The target, an AbrB/MazE/SpoVT family DNA-binding domain-containing protein from Oceanobacillus: MKCETITLPNKRDQLTNTGIICKLNKRMTITIPKKIRKRLSLMAGDEVAISMIAKSNELIIRKVIEDTLDNKMIINEKGAIRIPIELRRFLSLENGDLFLLNLKDHGPFISLKKLSK

The starting binder, a 116-residue nanobody: EVQLVESGGGLVQAGGSLRLFCAASGFTVSKNIMAWLRQAPGKRREWVALILPSGSTHYADSVKDRFTISRDNAKNTVSLQMNSLKPEDTAIYFCARLRINEPALWGQGTQVTVSS

Predicted structure:
């Protein structure tokens, strides 16, 4: 797809990274949809760094390409990532919590914005 | 069959207001996650506002306190009240039904143009 050309969606062809809802399960993991994993070249066994933006109730997930002291987690075979206990406590995460998934413009970062009940 | 049809777009001056409507058929809006997204020329589609079945609402930072999402369960519609419009709000606005880990249902979009 060329950078200079934008194909406006019809209702079925534009199932992309926008408008995706993720759910925190009982094991405190969130599954990243396959389309998103393919776009970001995330494979089972890859390390991801997880950080938080407290003021907006967001989790930021990025692929680890170089050494970092950030919380690192492993993507499992189903594409799921366990959320570190520190972040779960700070955001008061519970089983069934919903997140709006977005991709950030300036990098291969996943944003998960927690939706309140 | 399920469908979403947006309306209410148009040309408006900066500082003005506009109200968008989304009529749903084939499913009940109050039992679904309903959202508005937008796509400006040359930009990625971004989320704007959403409303959960519980009635809880969420907004992108760029529109918070200016836009209000609501629904009318009797008419099975979702609307977006847009106040204090800026040229940066110029985009095609889409109504959507979101599902967990499933493709969203989209409308065809309605153009909003904010002139300075």
């Amino acid at each position: 797809m060329k950078c200079e050309t934008i194909t406006l969606p019809n209702k079925r062809d534009q199932l992309t990274n926008t408008g995706i809802i993720c759910k925190l399960n009982k094991r405190m993991t969130i599954t990243i949809p396959k389309k998103i994993r393919k776009r970001l070249s995330l494979m089972a066994g890859d390390e991801v760094a997880i950080s938080m933006i407290a003021k907006s109730n967001e989790l930021i997930i990025r692929k680890v390409i170089e050494d970092t002291l950030d919380n690192k987690m492993i993507i499992n075979e189903k594409g799921a990532i366990r959320i570190p206990i520190e972040l779960r406590r700070f955001l008061s995460l519970e089983n069934g919590d919903l997140f709006l998934l977005n991709l950030k413009d300036h990098g291969p970062f996943i944003s998960l914005k927690k939706l309140s009940k | 069959e399920v469908q979403l049809v947006e309306s209410g777009g148009g040309l408006v001056q900066a500082g003005g207001s506009l109200r968008l409507f989304c009529a749903a058929s084939g499913f009940t809006v109050s039992k679904n996650i309903m959202a508005w997204l937008r796509q400006a020329p040359g930009k990625r589609r971004e989320w704007v506002a959403l409303i959960l079945p519980s009635g809880s609402t969420h907004y992108a930072d760029s529109v918070k306190d200016r836009f209000t999402i609501s629904r009318d369960n009797a008419k099975n519609t979702v609307s977006l009240q847009m106040n204090s419009l800026k040229p940066e709000d110029t985009a095609i606005y889409f109504c959507a039904r979101l599902r967990i880990n499933e493709p969203a249902l989209w409308g065809q979009g309605t153009q909003v143009t904010v002139s300075s």

The site combined target strands, including I21, K23 and L100, with loops around G19 and L115. Numbering here runs sequentially along each chain, not by an antibody scheme. Every structure and every effect on binding was computed, not measured.

At the outset, the binder's CDR3 lay along the I21 strand, while its CDR2 met target L115 and S116. In the framework, W47 touched target L100, and R44 formed a salt bridge with target D105. Each round made one swap in the binder's parent sequence, meaning the best design so far.

## Round 1: S56L

For S56L, predicted binding was about unaltered. The CDR2 serine had no lasting contact, whereas leucine reached target K117. Leaning on a flexible lysine at the end of the chain probably offered little, and serine stayed.

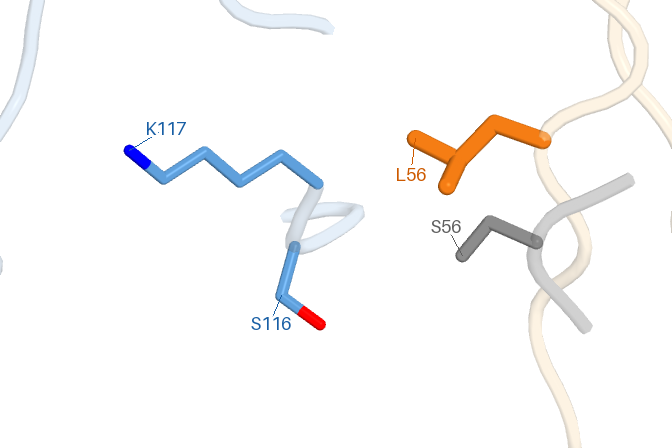
S56L beside target S116 and K117, with the old side chain gray, the new one orange and target residues blue. Throughout, dashed lines are the polar contacts of just the one model drawn; only those that persist from model to model count as bonds in the text.

## Round 2: I100M

Against the parent sequence, I100M was computed to be negative for binding. This CDR3 isoleucine had rested against target I21 and K23, but with methionine the complex could not be reliably modelled. A longer, unbranched chain may have fitted poorly against the strand, and the swap was dropped.

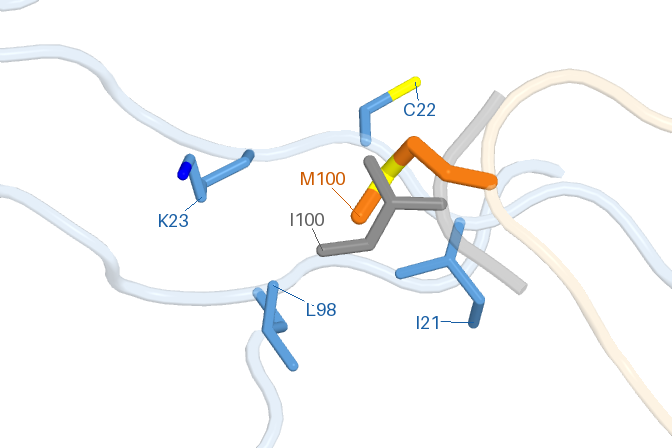
I100M with target I21, C22, K23 and L98.

## Round 3: I100V

On I100V, the predicted call was better. Valine kept the contact with target I21 but let go of K23, and the binder shifted. Its H58 gained another hydrogen bond to target S116, although its R44 came near the like-charged target R39. Valine retains isoleucine's branch beside the backbone with less bulk, which may have let CDR3 settle more comfortably. It entered the parent sequence.

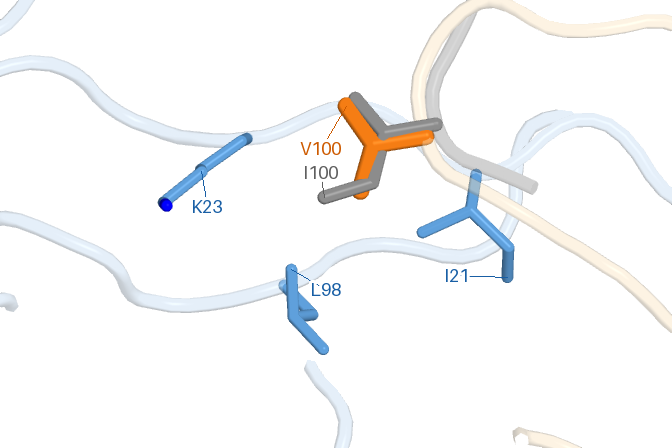
I100V with target I21, K23 and L98.

## Round 4: L50F

The computation for L50F gave much weaker binding. In CDR2, L50 had nestled against target L115, whereas phenylalanine left no dependable placement for the binder. The rigid ring was plausibly too bulky for that spot, and leucine remained.

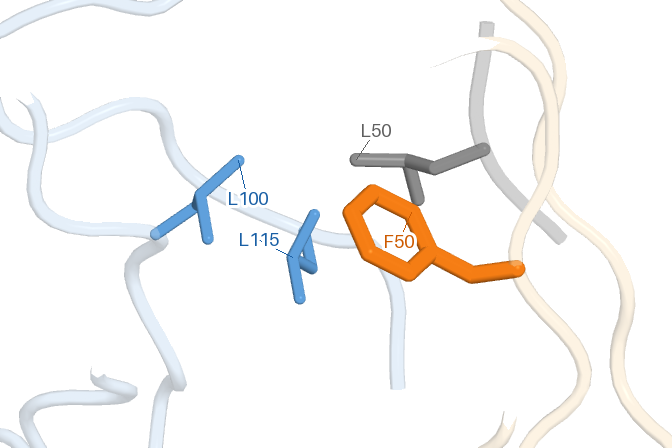
L50F with target L100 and L115.

## Round 5: L52E

L52E, compared with the parent sequence, came out strongly negative for predicted binding. This CDR2 leucine also touched target L115, and with glutamate the binding geometry became uncertain. Burying a charge against a hydrocarbon surface is costly, which likely explained the result. The swap was discarded.

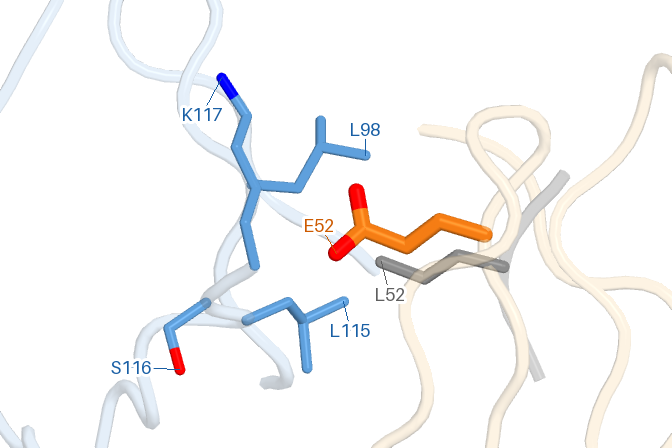
L52E with target L98, L115, S116 and K117.

## Round 6: L50M

The predicted verdict on L50M was worse. Leucine's fit against target L115 gave way to a complex that could not be placed with confidence. Since methionine is also hydrophobic, shape seemed to matter here as well as chemistry. The parent sequence stood.

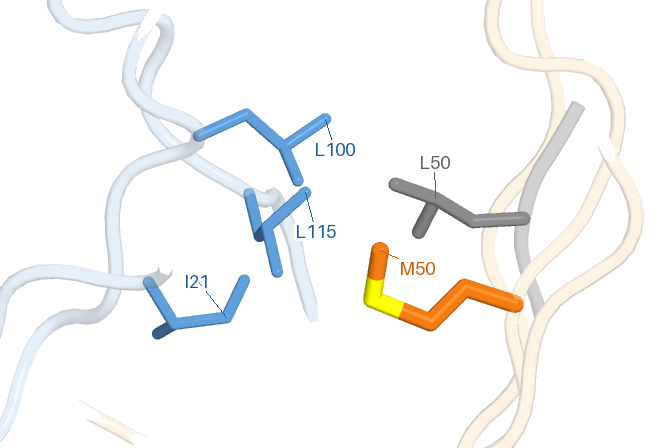
L50M with target I21, L100 and L115.

## Round 7: H58Y

For H58Y, the prediction was tighter binding. The CDR2 histidine had touched target L115 and S116 and hydrogen-bonded to S116. Tyrosine gave up those bonds but spread across L115, S116 and K117, suggesting that broad aromatic coverage was worth more.

The binder also moved, so the gain may not have been purely local. Its L37 met target N17, and its R44 left target R39 and lay against Q14 and L15. Meanwhile, binder I33 lost target I21, and binder W47 lost target K113. Tyrosine was carried forward.

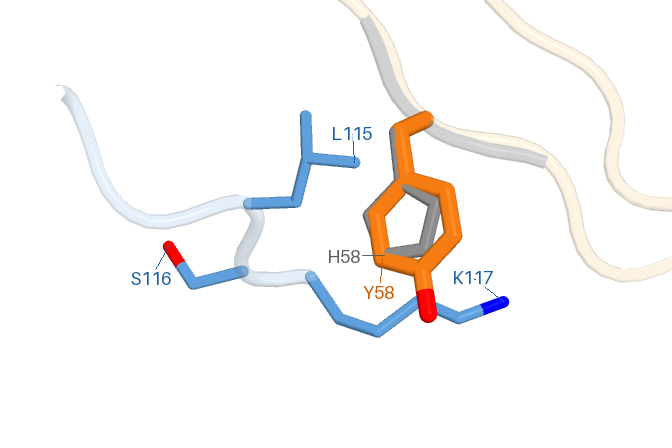
H58Y with target L115, S116 and K117, the old binder laid onto the new pose.

## Round 8: N101L

Set against the parent sequence, N101L was essentially flat for computed binding. In CDR3, asparagine touched target P33 and made a backbone-to-backbone hydrogen bond with target I21. Leucine preserved both and added target T31, while binder V100 lost a contact it had regained with target K23. The main chain, common to both residues, apparently did the important work. Asparagine stayed.

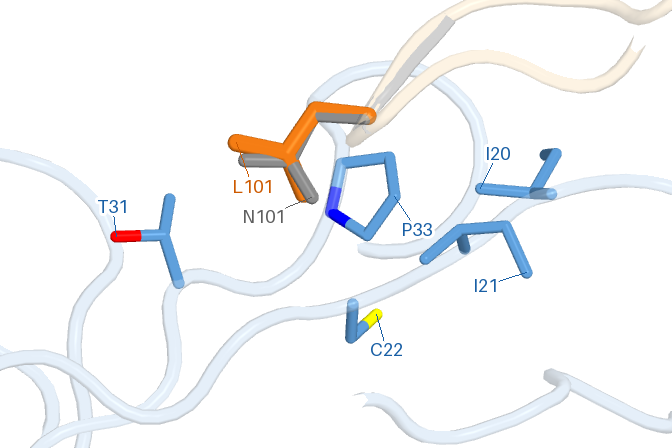
N101L with target I20, I21, C22, T31 and P33.

## Round 9: L98I

For L98I, the predicted call was far worse. The binder's L98, in CDR3, had covered target G19 and I21, but its isomer yielded no trustworthy complex. Moving the branch next to the backbone may have crowded the loop or spoiled its approach to the glycine. The swap was not kept.

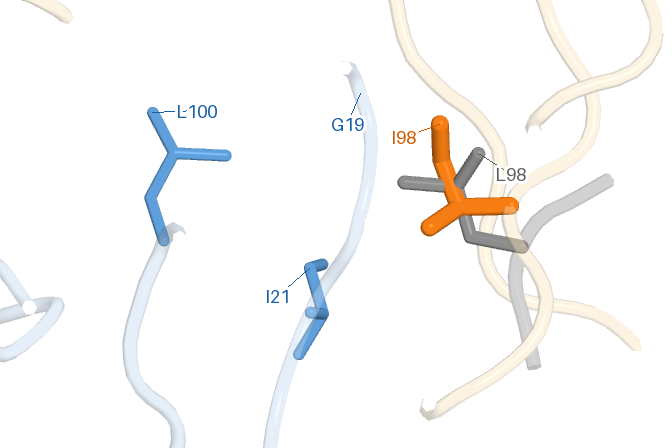
Binder L98I with target G19, I21 and L100.

## Round 10: L98V

Computed binding for L98V was much weaker. Where leucine had met target G19 and I21, valine left the binder's position unresolved. It shares isoleucine's early branch and is shorter still, strengthening the inference that this position needed reach and a slim base. Leucine was retained.

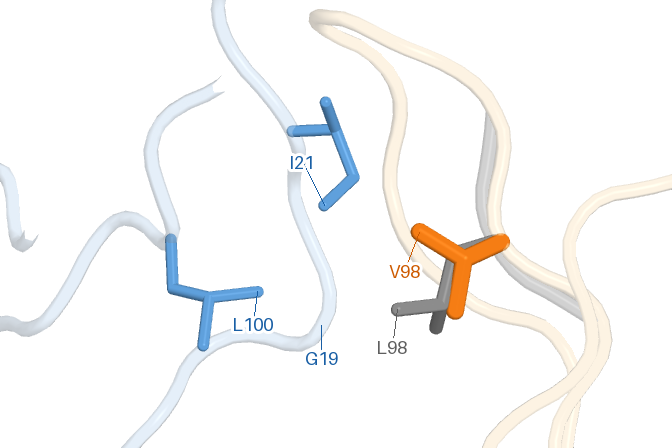
Binder L98V with target G19, I21 and L100, the variant laid onto the earlier design's pose.

## Round 11: S56N

Relative to the parent sequence, S56N was negative for predicted binding. Serine by now just grazed target K117. Asparagine made no persistent contact, and the neighboring binder T57 lost its backbone hydrogen bond to K117. Because leucine had been tolerated earlier, size alone was an unlikely cause, and asparagine may instead have disturbed the local backbone. Serine remained.

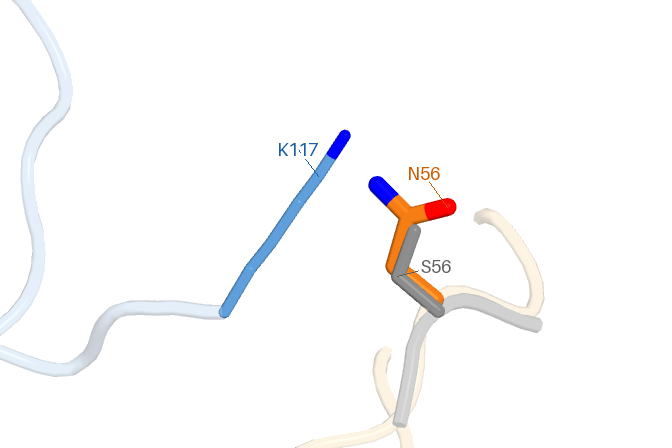
S56N beside target K117.

## Round 12: L98M

The computed call on L98M was better. Methionine covered target G19 and I21 just as leucine had. Elsewhere, binder I33 regained target I21 as binder V100 lost it, and binder R44 added a hydrogen bond to the backbone of target Q14. A long, flexible chain without an early branch plausibly molded to this surface where isoleucine and valine could not. Methionine joined the parent sequence.

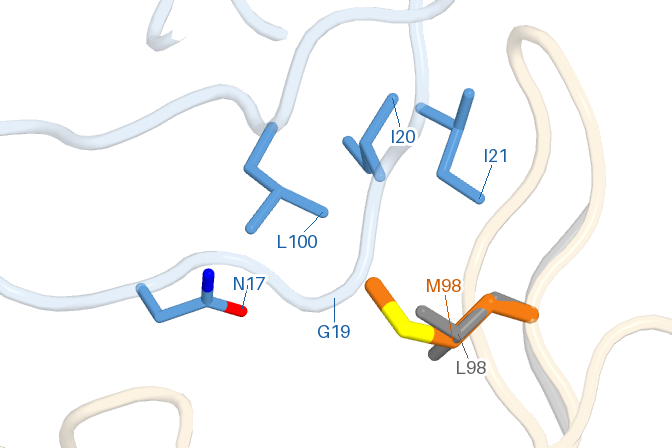
Binder L98M with target N17, G19, I20, I21 and L100.

## Round 13: P103D

For P103D, the model gave tighter binding. The CDR3 proline had made no sustained contact, while aspartate formed a salt bridge with K35 on a target helix. Supplying an opposite charge from an otherwise idle position was the likely benefit, though removing proline could also have relaxed the loop. The swap was kept.

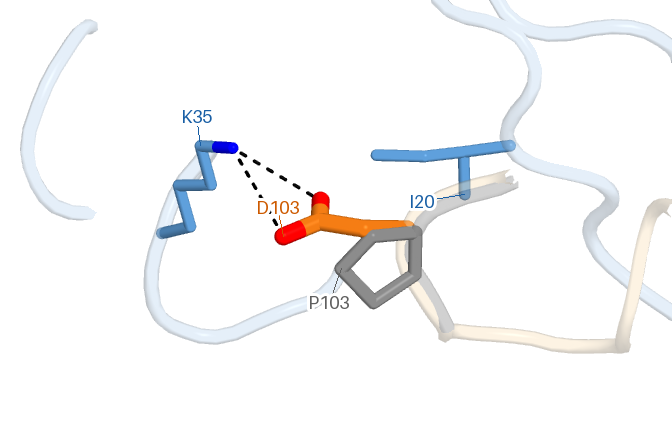
P103D with target I20 and K35.

## Round 14: L50N

L50N, weighed against the parent sequence, was sharply negative for computed binding. Leucine's contact with target L115 was replaced by an uncertain arrangement of the whole complex. Asparagine roughly resembles leucine in outline, but its polar amide was probably ill suited to this greasy patch. It was set aside.

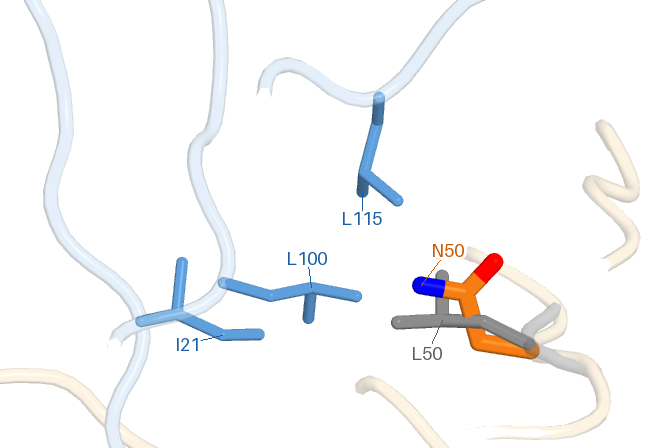
L50N with target I21, L100 and L115, the variant laid onto the earlier design's pose.

## Round 15: L50G

The prediction for L50G read worse. Without a side chain, the position lost target L115. Binder R44 also stopped resting on target Q14, and binder T57 lost its hydrogen bond to target K117. Leaving a gap seemed less damaging than inserting a ring or an amide, but leucine outdid every alternative tried and stayed.

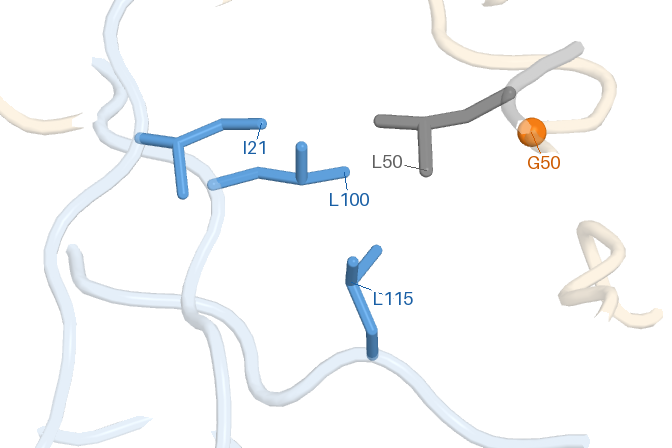
L50G with target I21, L100 and L115.

## Round 16: T57W

With T57W, computed binding was about the same. Both residues hydrogen-bonded to target K117 through their backbone, and the large indole found no contact of its own. This CDR2 side chain probably pointed away from the interface, and threonine was retained.

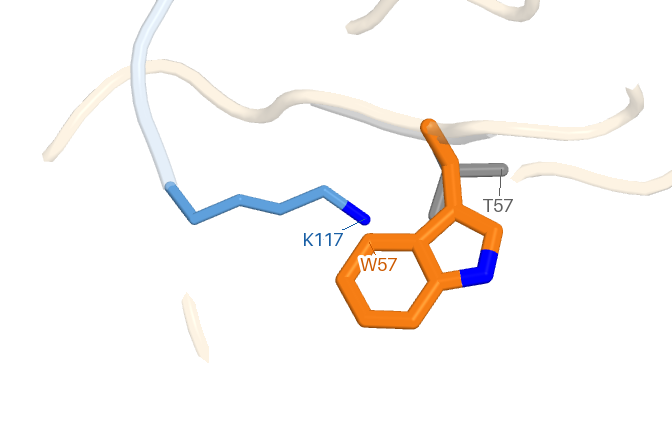
T57W beside target K117.

## Round 17: Y58H

Against the parent sequence, the reversion Y58H was strongly negative for predicted binding. Histidine still touched target L115 and S116 and recovered its hydrogen bond to the S116 backbone, but it lost K117. The binder shifted, with R44 losing target Q14 and L15, and W47 losing target L115. This suggested that tyrosine helped seat the whole interface, so it stayed.

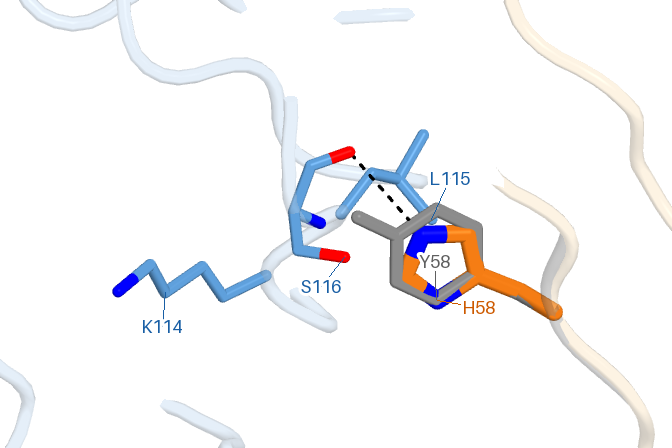
Y58H with target K114, L115 and S116, the old binder laid onto the new pose.

## What this target wanted

The best design carried H58Y, L98M, I100V and P103D. It was predicted to bind far better than the start, with a confidently modelled interface.

Its sequence: EVQLVESGGGLVQAGGSLRLFCAASGFTVSKNIMAWLRQAPGKRREWVALILPSGSTYYADSVKDRFTISRDNAKNTVSLQMNSLKPEDTAIYFCARMRVNEDALWGQGTQVTVSS

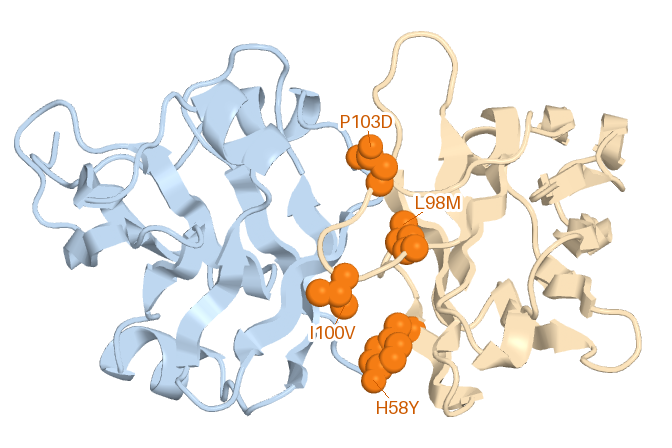
The whole final complex, with the target pale blue, the binder pale orange and side chains that differ from the start as orange spheres.

The predictions favored close hydrophobic fit on two patches. Around target L115, they preferred leucine at binder position 50 and tyrosine at 58. Leucine also beat glutamate at binder position 52, which ended up against target L98. Around target G19 and I21, they favored a long, flexible methionine at binder position 98, along with a compact valine at 100, finally resting on target K23. Beside that patch, aspartate at binder position 103 complemented target K35.

Binder positions 57 and 101 contributed backbone hydrogen bonds to target K117 and I21, and enlarging their side chains or making them greasier brought no predicted gain. Framework residues L37, R44 and R45 held the target's Q14 to N17 stretch, and W47 met target L100 and L115, though none was varied.

In the binder, the predictions argued against early branching at 98, methionine at 100, negative charge at 52, asparagine at 56, histidine at 58 and every replacement tried at 50. Overall, they favored side chains shaped for their particular spot over simply adding hydrophobic bulk or contacts.